# Nanobody substitutions against an MmcQ/YjbR family DNA-binding protein

Target, an MmcQ/YjbR family DNA-binding protein: MTRQELFTWIRQQYGTEPEYPWHDWNAVLRHNDNNKWYGVVLEVSADKLGLPEAGIVDVLNVKSDPLLIGSLRGQDGYFPAYHMNKEKWLSIQLGKPELDDAIKDLLSLSYELTAPKKRNSKLSAKNPGDSANGKEKETDDG

Starting nanobody: DVQLQASGGGSVQAGGSLRLSCVASQNISSIPIMGWYRQVPGSQRERVALIAFDLILYAGSVEGRFTISRDNAKNSIYLQMNNLKPEDSAVYYCRALANREYWGQGTQVTVSS

Predicted starting complex, target first:
């Protein structure tokens, strides 16, 4: 899945467009409603990822669970999060067709992990103001 | 290669319950992502539920009614389907995403109005 194919897929799934807050080719995938990031697409020199090829590759950073990150990190096409918290984010190489299904699943999980939903199961009818701001994003246990 | 065997389908009336089971040929503790998909004839398969360790994702149409679970000791995942509706009628497939995508044979679920 190339970067362009990914952007087409997120438009169809979520109605979101890539944003370029650094005025370069690096893109943010952001929720329309709460403005949280659910993905980041970065250009990375292949040698910084330990790849034998020359040049620039695209990686997708997704938010994930520490166990899932640990299971995937070190497999071909998966890396410690580039420029993000390595305990909560994972990098996936774009441009490898064999990773397409994994990319779709991991991005769908990241989208849900960062979505504005009622996350406090103890408070089935509680107001949104009862929970600490941003805590669910950092403790992200599932 | 991963072989998956889905079972537990059947016919129920609306409001009823079914429990689907999927048994894997290898230890599922090493499989990062597993899930349930469903298909109506003439349509594409749709994701119903996904489980990746502690992460669980449901389709919006089944959230609150369906529960996915995993039992590593039995090499199985399950889909508990409660408050079934006629629109839940489909062939349900188990899927494992390991080094590549693996699919089980489907099990038919039919919900009468």
């Amino acid at each position: 899945m190339t970067r362009q194919e990914l952007f087409t897929w997120i438009r169809q799934q979520y109605g979101t467009e890539p944003e370029y807050p650094w005025h370069d080719w690096n893109a943010v995938l952001r929720h329309n409603d709460n403005n949280k990031w659910y993905g980041v697409v970065l250009e990375v020199s292949a040698d910084k990822l330990g790849l034998p090829e020359a040049g620039i590759v695209d990686v997708l950073n997704v938010k994930s669970d520490p166990l899932l990150i640990g299971s995937l990190r070190g497999q071909d096409g998966y890396f410690p999060a580039y420029h993000m918290n390595k305990e909560k984010w994972l990098s996936i190489q774009l441009g490898k067709p064999e990773l397409d299904d994994a990319i779709k699943d991991l991005l769908s999980l990241s989208y849900e992990l960062t979505a504005p939903k009622k996350r406090n199961s103890k408070l089935s009818a509680k107001n949104p103001g009862d929970s600490a701001n941003g805590k669910e994003k950092e403790t992200d246990d599932g | 290669d991963v072989q998956l065997q889905a079972s537990g389908g059947g016919s129920v009336q609306a409001g009823g319950s079914l429990r689907l089971s999927c048994v894997a040929s290898q230890n599922i503790s090493s499989i990062p992502i597993m899930g349930w998909y469903r298909q109506v004839p003439g349509s594409q398969r749709e994701r119903v539920a996904l489980i990746a360790f502690d992460l669980i994702l449901y389709a919006g149409s089944v959230e609150g009614r369906f529960t996915i679970s995993r039992d590593n000791a039995k090499n199985s995942i399950y889909l508990q389907m409660n408050n079934l509706k006629p629109e839940d009628s489909a062939v349900y497939y188990c899927r494992a995403l390991a080094n590549r995508e693996y699919w089980g044979q489907g099990t038919q679920v039919t919900v009468s109005s």

Every structure and outcome described here was predicted by computation rather than measured.

## A52I

Binder A52, in CDR2, rested against target L68. Substituting isoleucine reduced predicted target engagement relative to the baseline, the starting design. The binder shifted and I52 met target S108 and L109. Binder F53 and L55 exchanged their contacts with target L68, L109 and L113 for acidic neighbours, suggesting that the larger side chain displaced the loop.

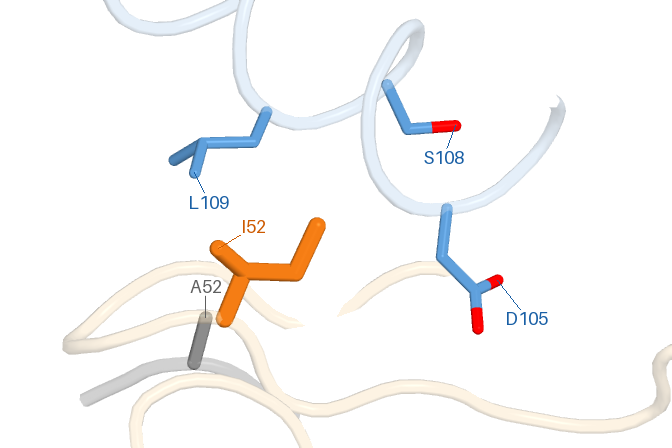
A52I, with the old binder overlaid on the new pose, the old side chain gray, the new one orange and target D105, S108 and L109 blue. Only one of the repeated predictions is pictured each time, with dashes for its possible hydrogen bonds; the text goes by what most predictions agree on, which may be fewer bonds.

## I33M/L57I/E101Q

Binder I33 (CDR1) touched target L106, binder L57 (CDR2) lay along target S108, L109 and E112, and binder E101 (CDR3) sat near the like-charged target D101. With I33M/L57I/E101Q, the binder was predicted to hold the target about as firmly, and the baseline stayed unchanged. M33 moved onto target D105 and L109, I57 lost target L109, and Q101 hydrogen-bonded to the backbone of target E98. Gains and losses may have cancelled.

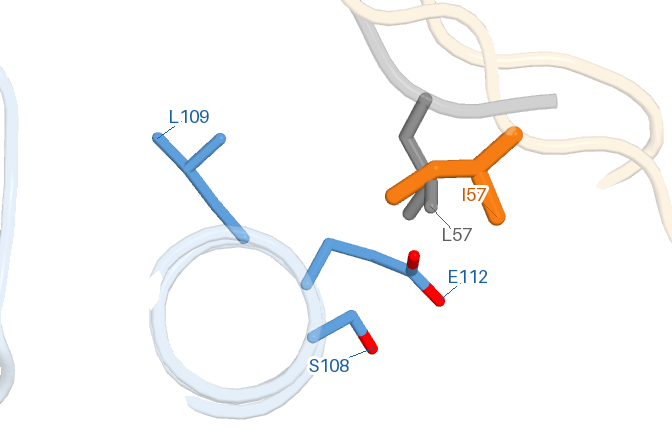
L57I beside target S108, L109 and E112.

## L50H

Binder L50, in CDR2, lay against target D105. Variant L50H showed a large loss of predicted affinity, and no reliable binding arrangement emerged. A rigid, polar ring may have fitted poorly where leucine had met the target helix.

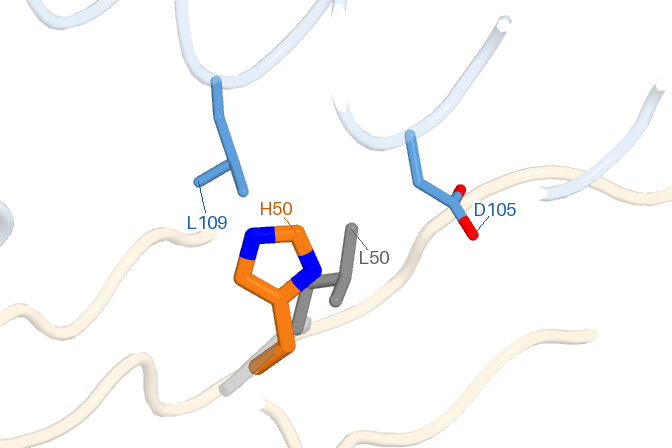
L50H with target D105 and L109.

## L55Q

Binder L55, in CDR2, contacted target D65, L109 and L113. L55Q improved predicted target engagement, and this variant became the baseline. Q55 kept only the contact with target L109, so the contacts did not explain the gain. A polar amide may have suited the surroundings of the acidic target D65 better than leucine did.

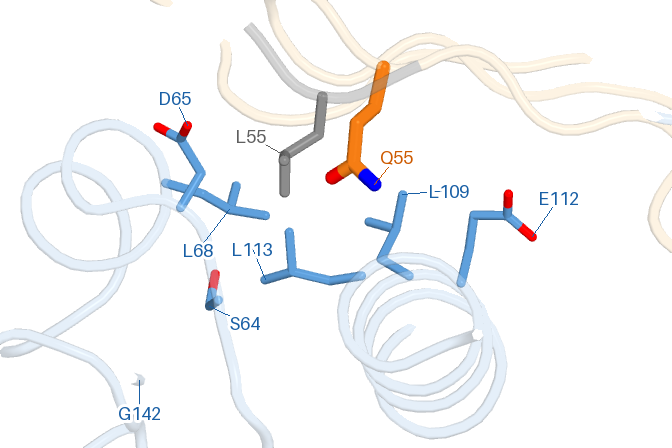
L55Q among target S64, D65, L68, L109, E112 and L113.

## I33V/F53G/L57F

Binder I33 touched target L68 and L106. In CDR2, F53 covered target L67, L68 and S71, and L57 met target S108, L109 and E112. With I33V/F53G/L57F, the binder was predicted to hold the target far less firmly and could not be placed with confidence. Lost nonpolar surface at binder positions 33 and 53, or crowding at 57, could have contributed.

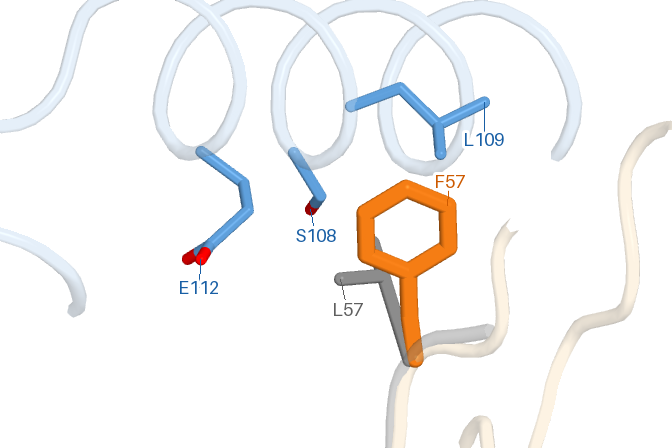
L57F near target S108, L109 and E112, with the variant overlaid on the earlier pose.

## D54E

Binder D54, in CDR2, had no consistent contact with the target. Variant D54E roughly matched the baseline in predicted affinity and was not kept. E54 also lacked a steady partner, which probably explained why lengthening the acidic side chain mattered little.

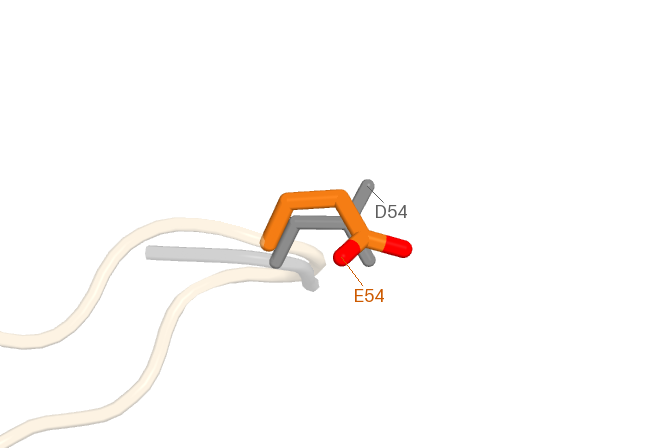
D54E, with no target residue close enough to show.

## R95T

Binder R95, in CDR3, formed a salt bridge with target D105. R95T greatly reduced predicted engagement relative to the baseline and left no dependable model of the complex. Threonine has neither the charge nor the reach of arginine, so this single substitution pointed to the salt bridge as an anchor.

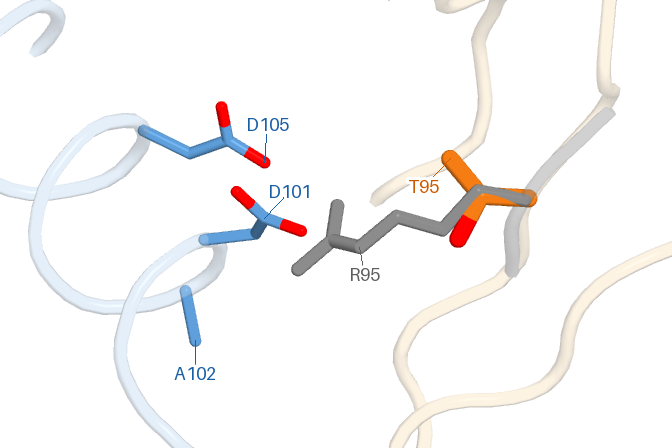
R95T near target D101, A102 and D105, with the variant overlaid on the earlier pose.

## P32T/I33L/F53L

In CDR1, P32 touched target S71 and L72, and I33 touched target L68 and L106. Binder F53 covered target L67, L68 and S71. With P32T/I33L/F53L, the modelled hold was about as firm, and the baseline stood. T32 hydrogen-bonded to target S71, L33 only grazed the target, and L53 lay against target D65 and L67. Leucine may have preserved enough nonpolar contact at position 53, or the hydrogen bond may have offset looser packing.

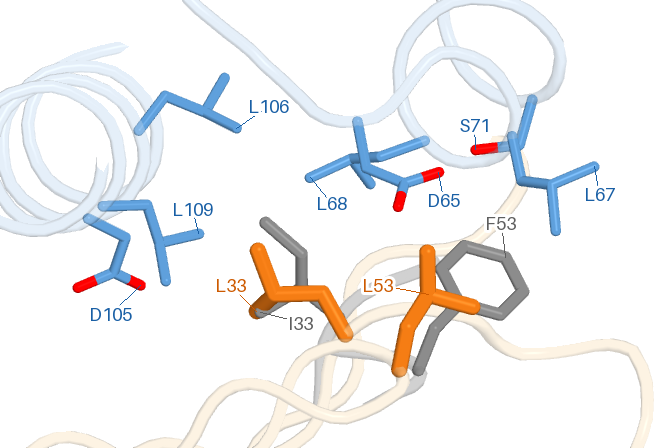
F53L and I33L with target D65, L67, L68, S71, D105, L106 and L109.

## F53G

The ring of binder F53 lay across L67, L68 and S71 of a target helix. Variant F53G lost predicted affinity. Glycine made no lasting contact, probably leaving those leucines less covered. The loss was smaller than with I33V/F53G/L57F, implying that I33V, L57F or both had added to that decline.

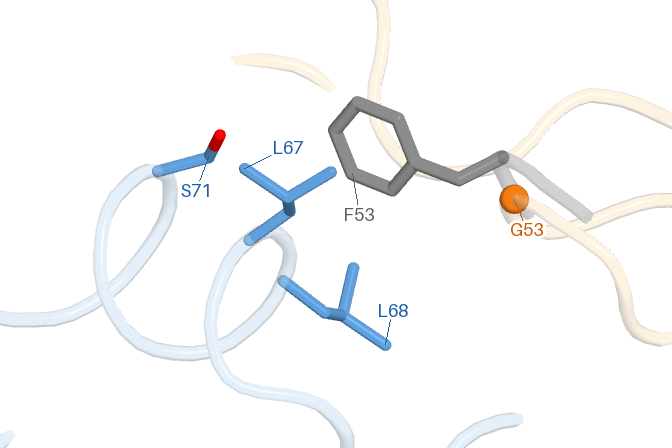
F53G opposite target L67, L68 and S71.

## L50A/Q55L/N99D

Binder L50 contacted target D105 and L109, binder Q55 touched target L109, and the backbone of N99, in CDR3, hydrogen-bonded to target Q75. L50A/Q55L/N99D sharply reduced predicted engagement, leaving the binder's placement uncertain. The variant reversed the favorable L55Q, and alanine may have left a gap at position 50, but the three effects could not be separated.

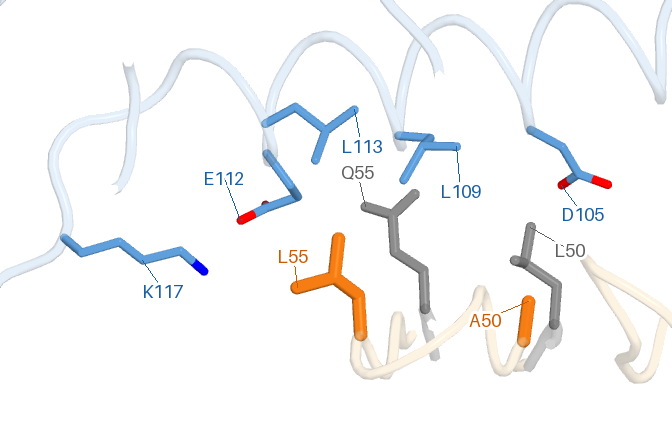
Q55L and L50A with target D105, L109, E112, L113 and K117.

## L50A/F53Y/R95F

Binder L50 and R95 both met target D105, through packing and a salt bridge respectively, while binder F53 covered target L67, L68 and S71. With L50A/F53Y/R95F, the binder was expected to hold the target much less firmly, and no convincing complex was found. Given the R95T result, losing the arginine could have sufficed, so little could be inferred about the other two substitutions.

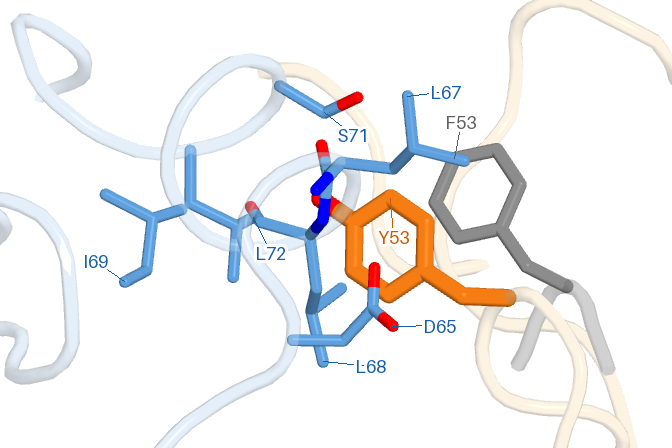
F53Y near target L67, L68, S71 and L72, with the variant overlaid on the earlier pose.

## A52G

In the baseline, the methyl group of binder A52 touched target L109. Variant A52G brought a loss of predicted affinity. G52 had no stable contact, although binder P32 picked up target L68. Together with A52I, this suggested a snug space that alanine filled, glycine left empty and isoleucine overfilled.

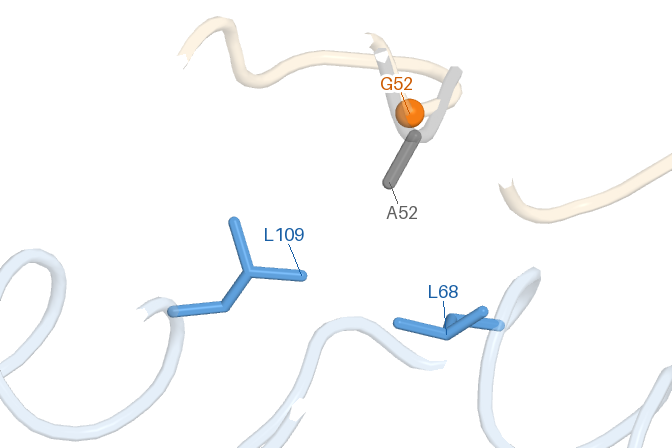
A52G beside target L68 and L109.

## S29L/D54E/E101K

Binder S29, in CDR1, and D54 had no steady target partners, while binder E101 remained near the negative charge of target D101. S29L/D54E/E101K improved predicted engagement and became the new baseline.

In a shifted pose, K101 formed a salt bridge with target D101, E54 reached target D65, and L29 made no consistent contact. Binder Q55 gained a hydrogen bond to target S64, while binder Y37 lost one to target D105. Turning repulsion into attraction at binder position 101 was a plausible cause, particularly as D54E alone had changed little, but no variant isolated E101K.

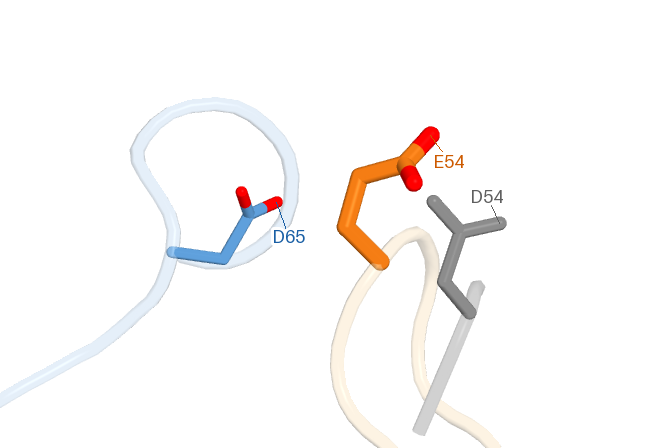
D54E next to target D65.

## L50V/E54R/L97V

Binder L50 touched target D105, binder E54 touched target D65, and L97, in CDR3, spanned target D101, A102 and D105. With L50V/E54R/L97V, the binder was predicted to hold the target less firmly. The pose moved, and R54 formed a salt bridge with target D65. V50 still met target D105, but V97 retained only target A102. Shortening the leucines may have cost more than the new charge pair supplied.

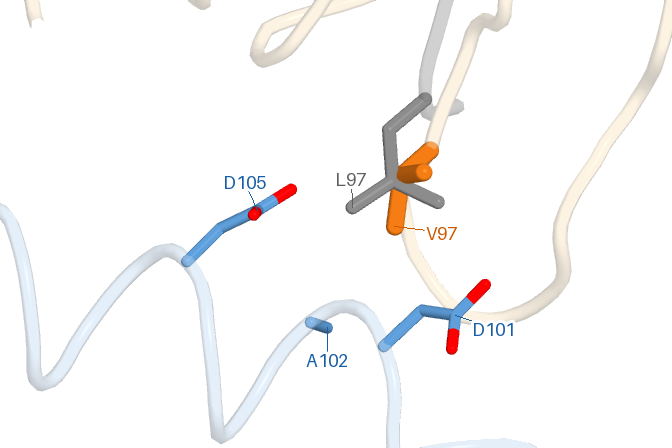
L97V with target D101, A102 and D105.

## K101R

Binder K101 lay against target D101 and formed a salt bridge with it. Variant K101R was about level with the baseline in predicted affinity, so lysine stayed. R101 kept both interactions, although the pose shifted and framework residue R47 lost its salt bridge to target D105. Either positive side chain appeared to serve.

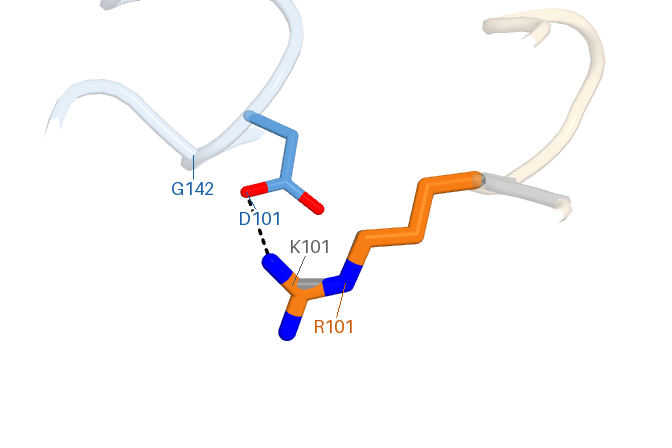
K101R with target D101 and G142, the old binder overlaid on the new pose.

## Final design: S29L/D54E/L55Q/E101K

The best design carried these four substitutions. It was predicted to bind far better than the starting nanobody, with a confidently modelled interface.

Final sequence: DVQLQASGGGSVQAGGSLRLSCVASQNILSIPIMGWYRQVPGSQRERVALIAFEQILYAGSVEGRFTISRDNAKNSIYLQMNNLKPEDSAVYYCRALANRKYWGQGTQVTVSS

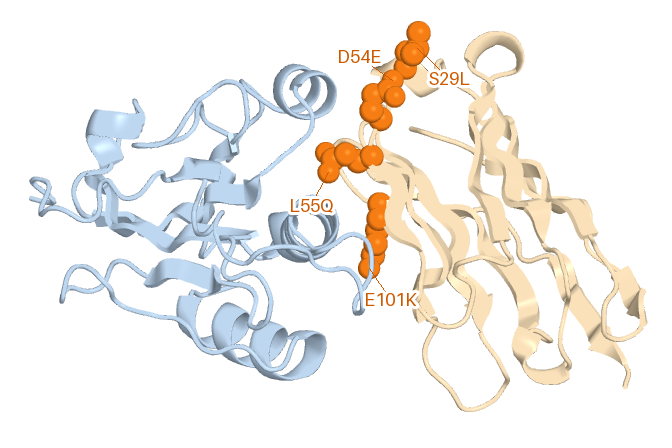
The final complex, with the target pale blue, the binder pale orange and the substituted side chains as orange spheres.

## What the predictions favored

The predictions favored positive charge facing the target's acidic helix: binder R95 and R47 against target D105, and lysine or arginine at binder position 101 against target D101.

Nonpolar packing surrounded these pairs. Leucines at binder positions 50 and 97 lay on the same helix, and alanine fitted position 52 best. Position 53 called for a substantial hydrophobic side chain near target L67 and L68, whereas position 55, beside the target loop at S64 and D65, did better with polar glutamine than with leucine. Binder positions 32, 33 and 57 tolerated some changes, though these were tested only in combinations.

The changes to avoid were removing R95, placing histidine at 50, enlarging or shrinking A52, and stripping the side chain from 53. Shortening L50 or L97 also looked unfavorable, on the weaker evidence of combined substitutions.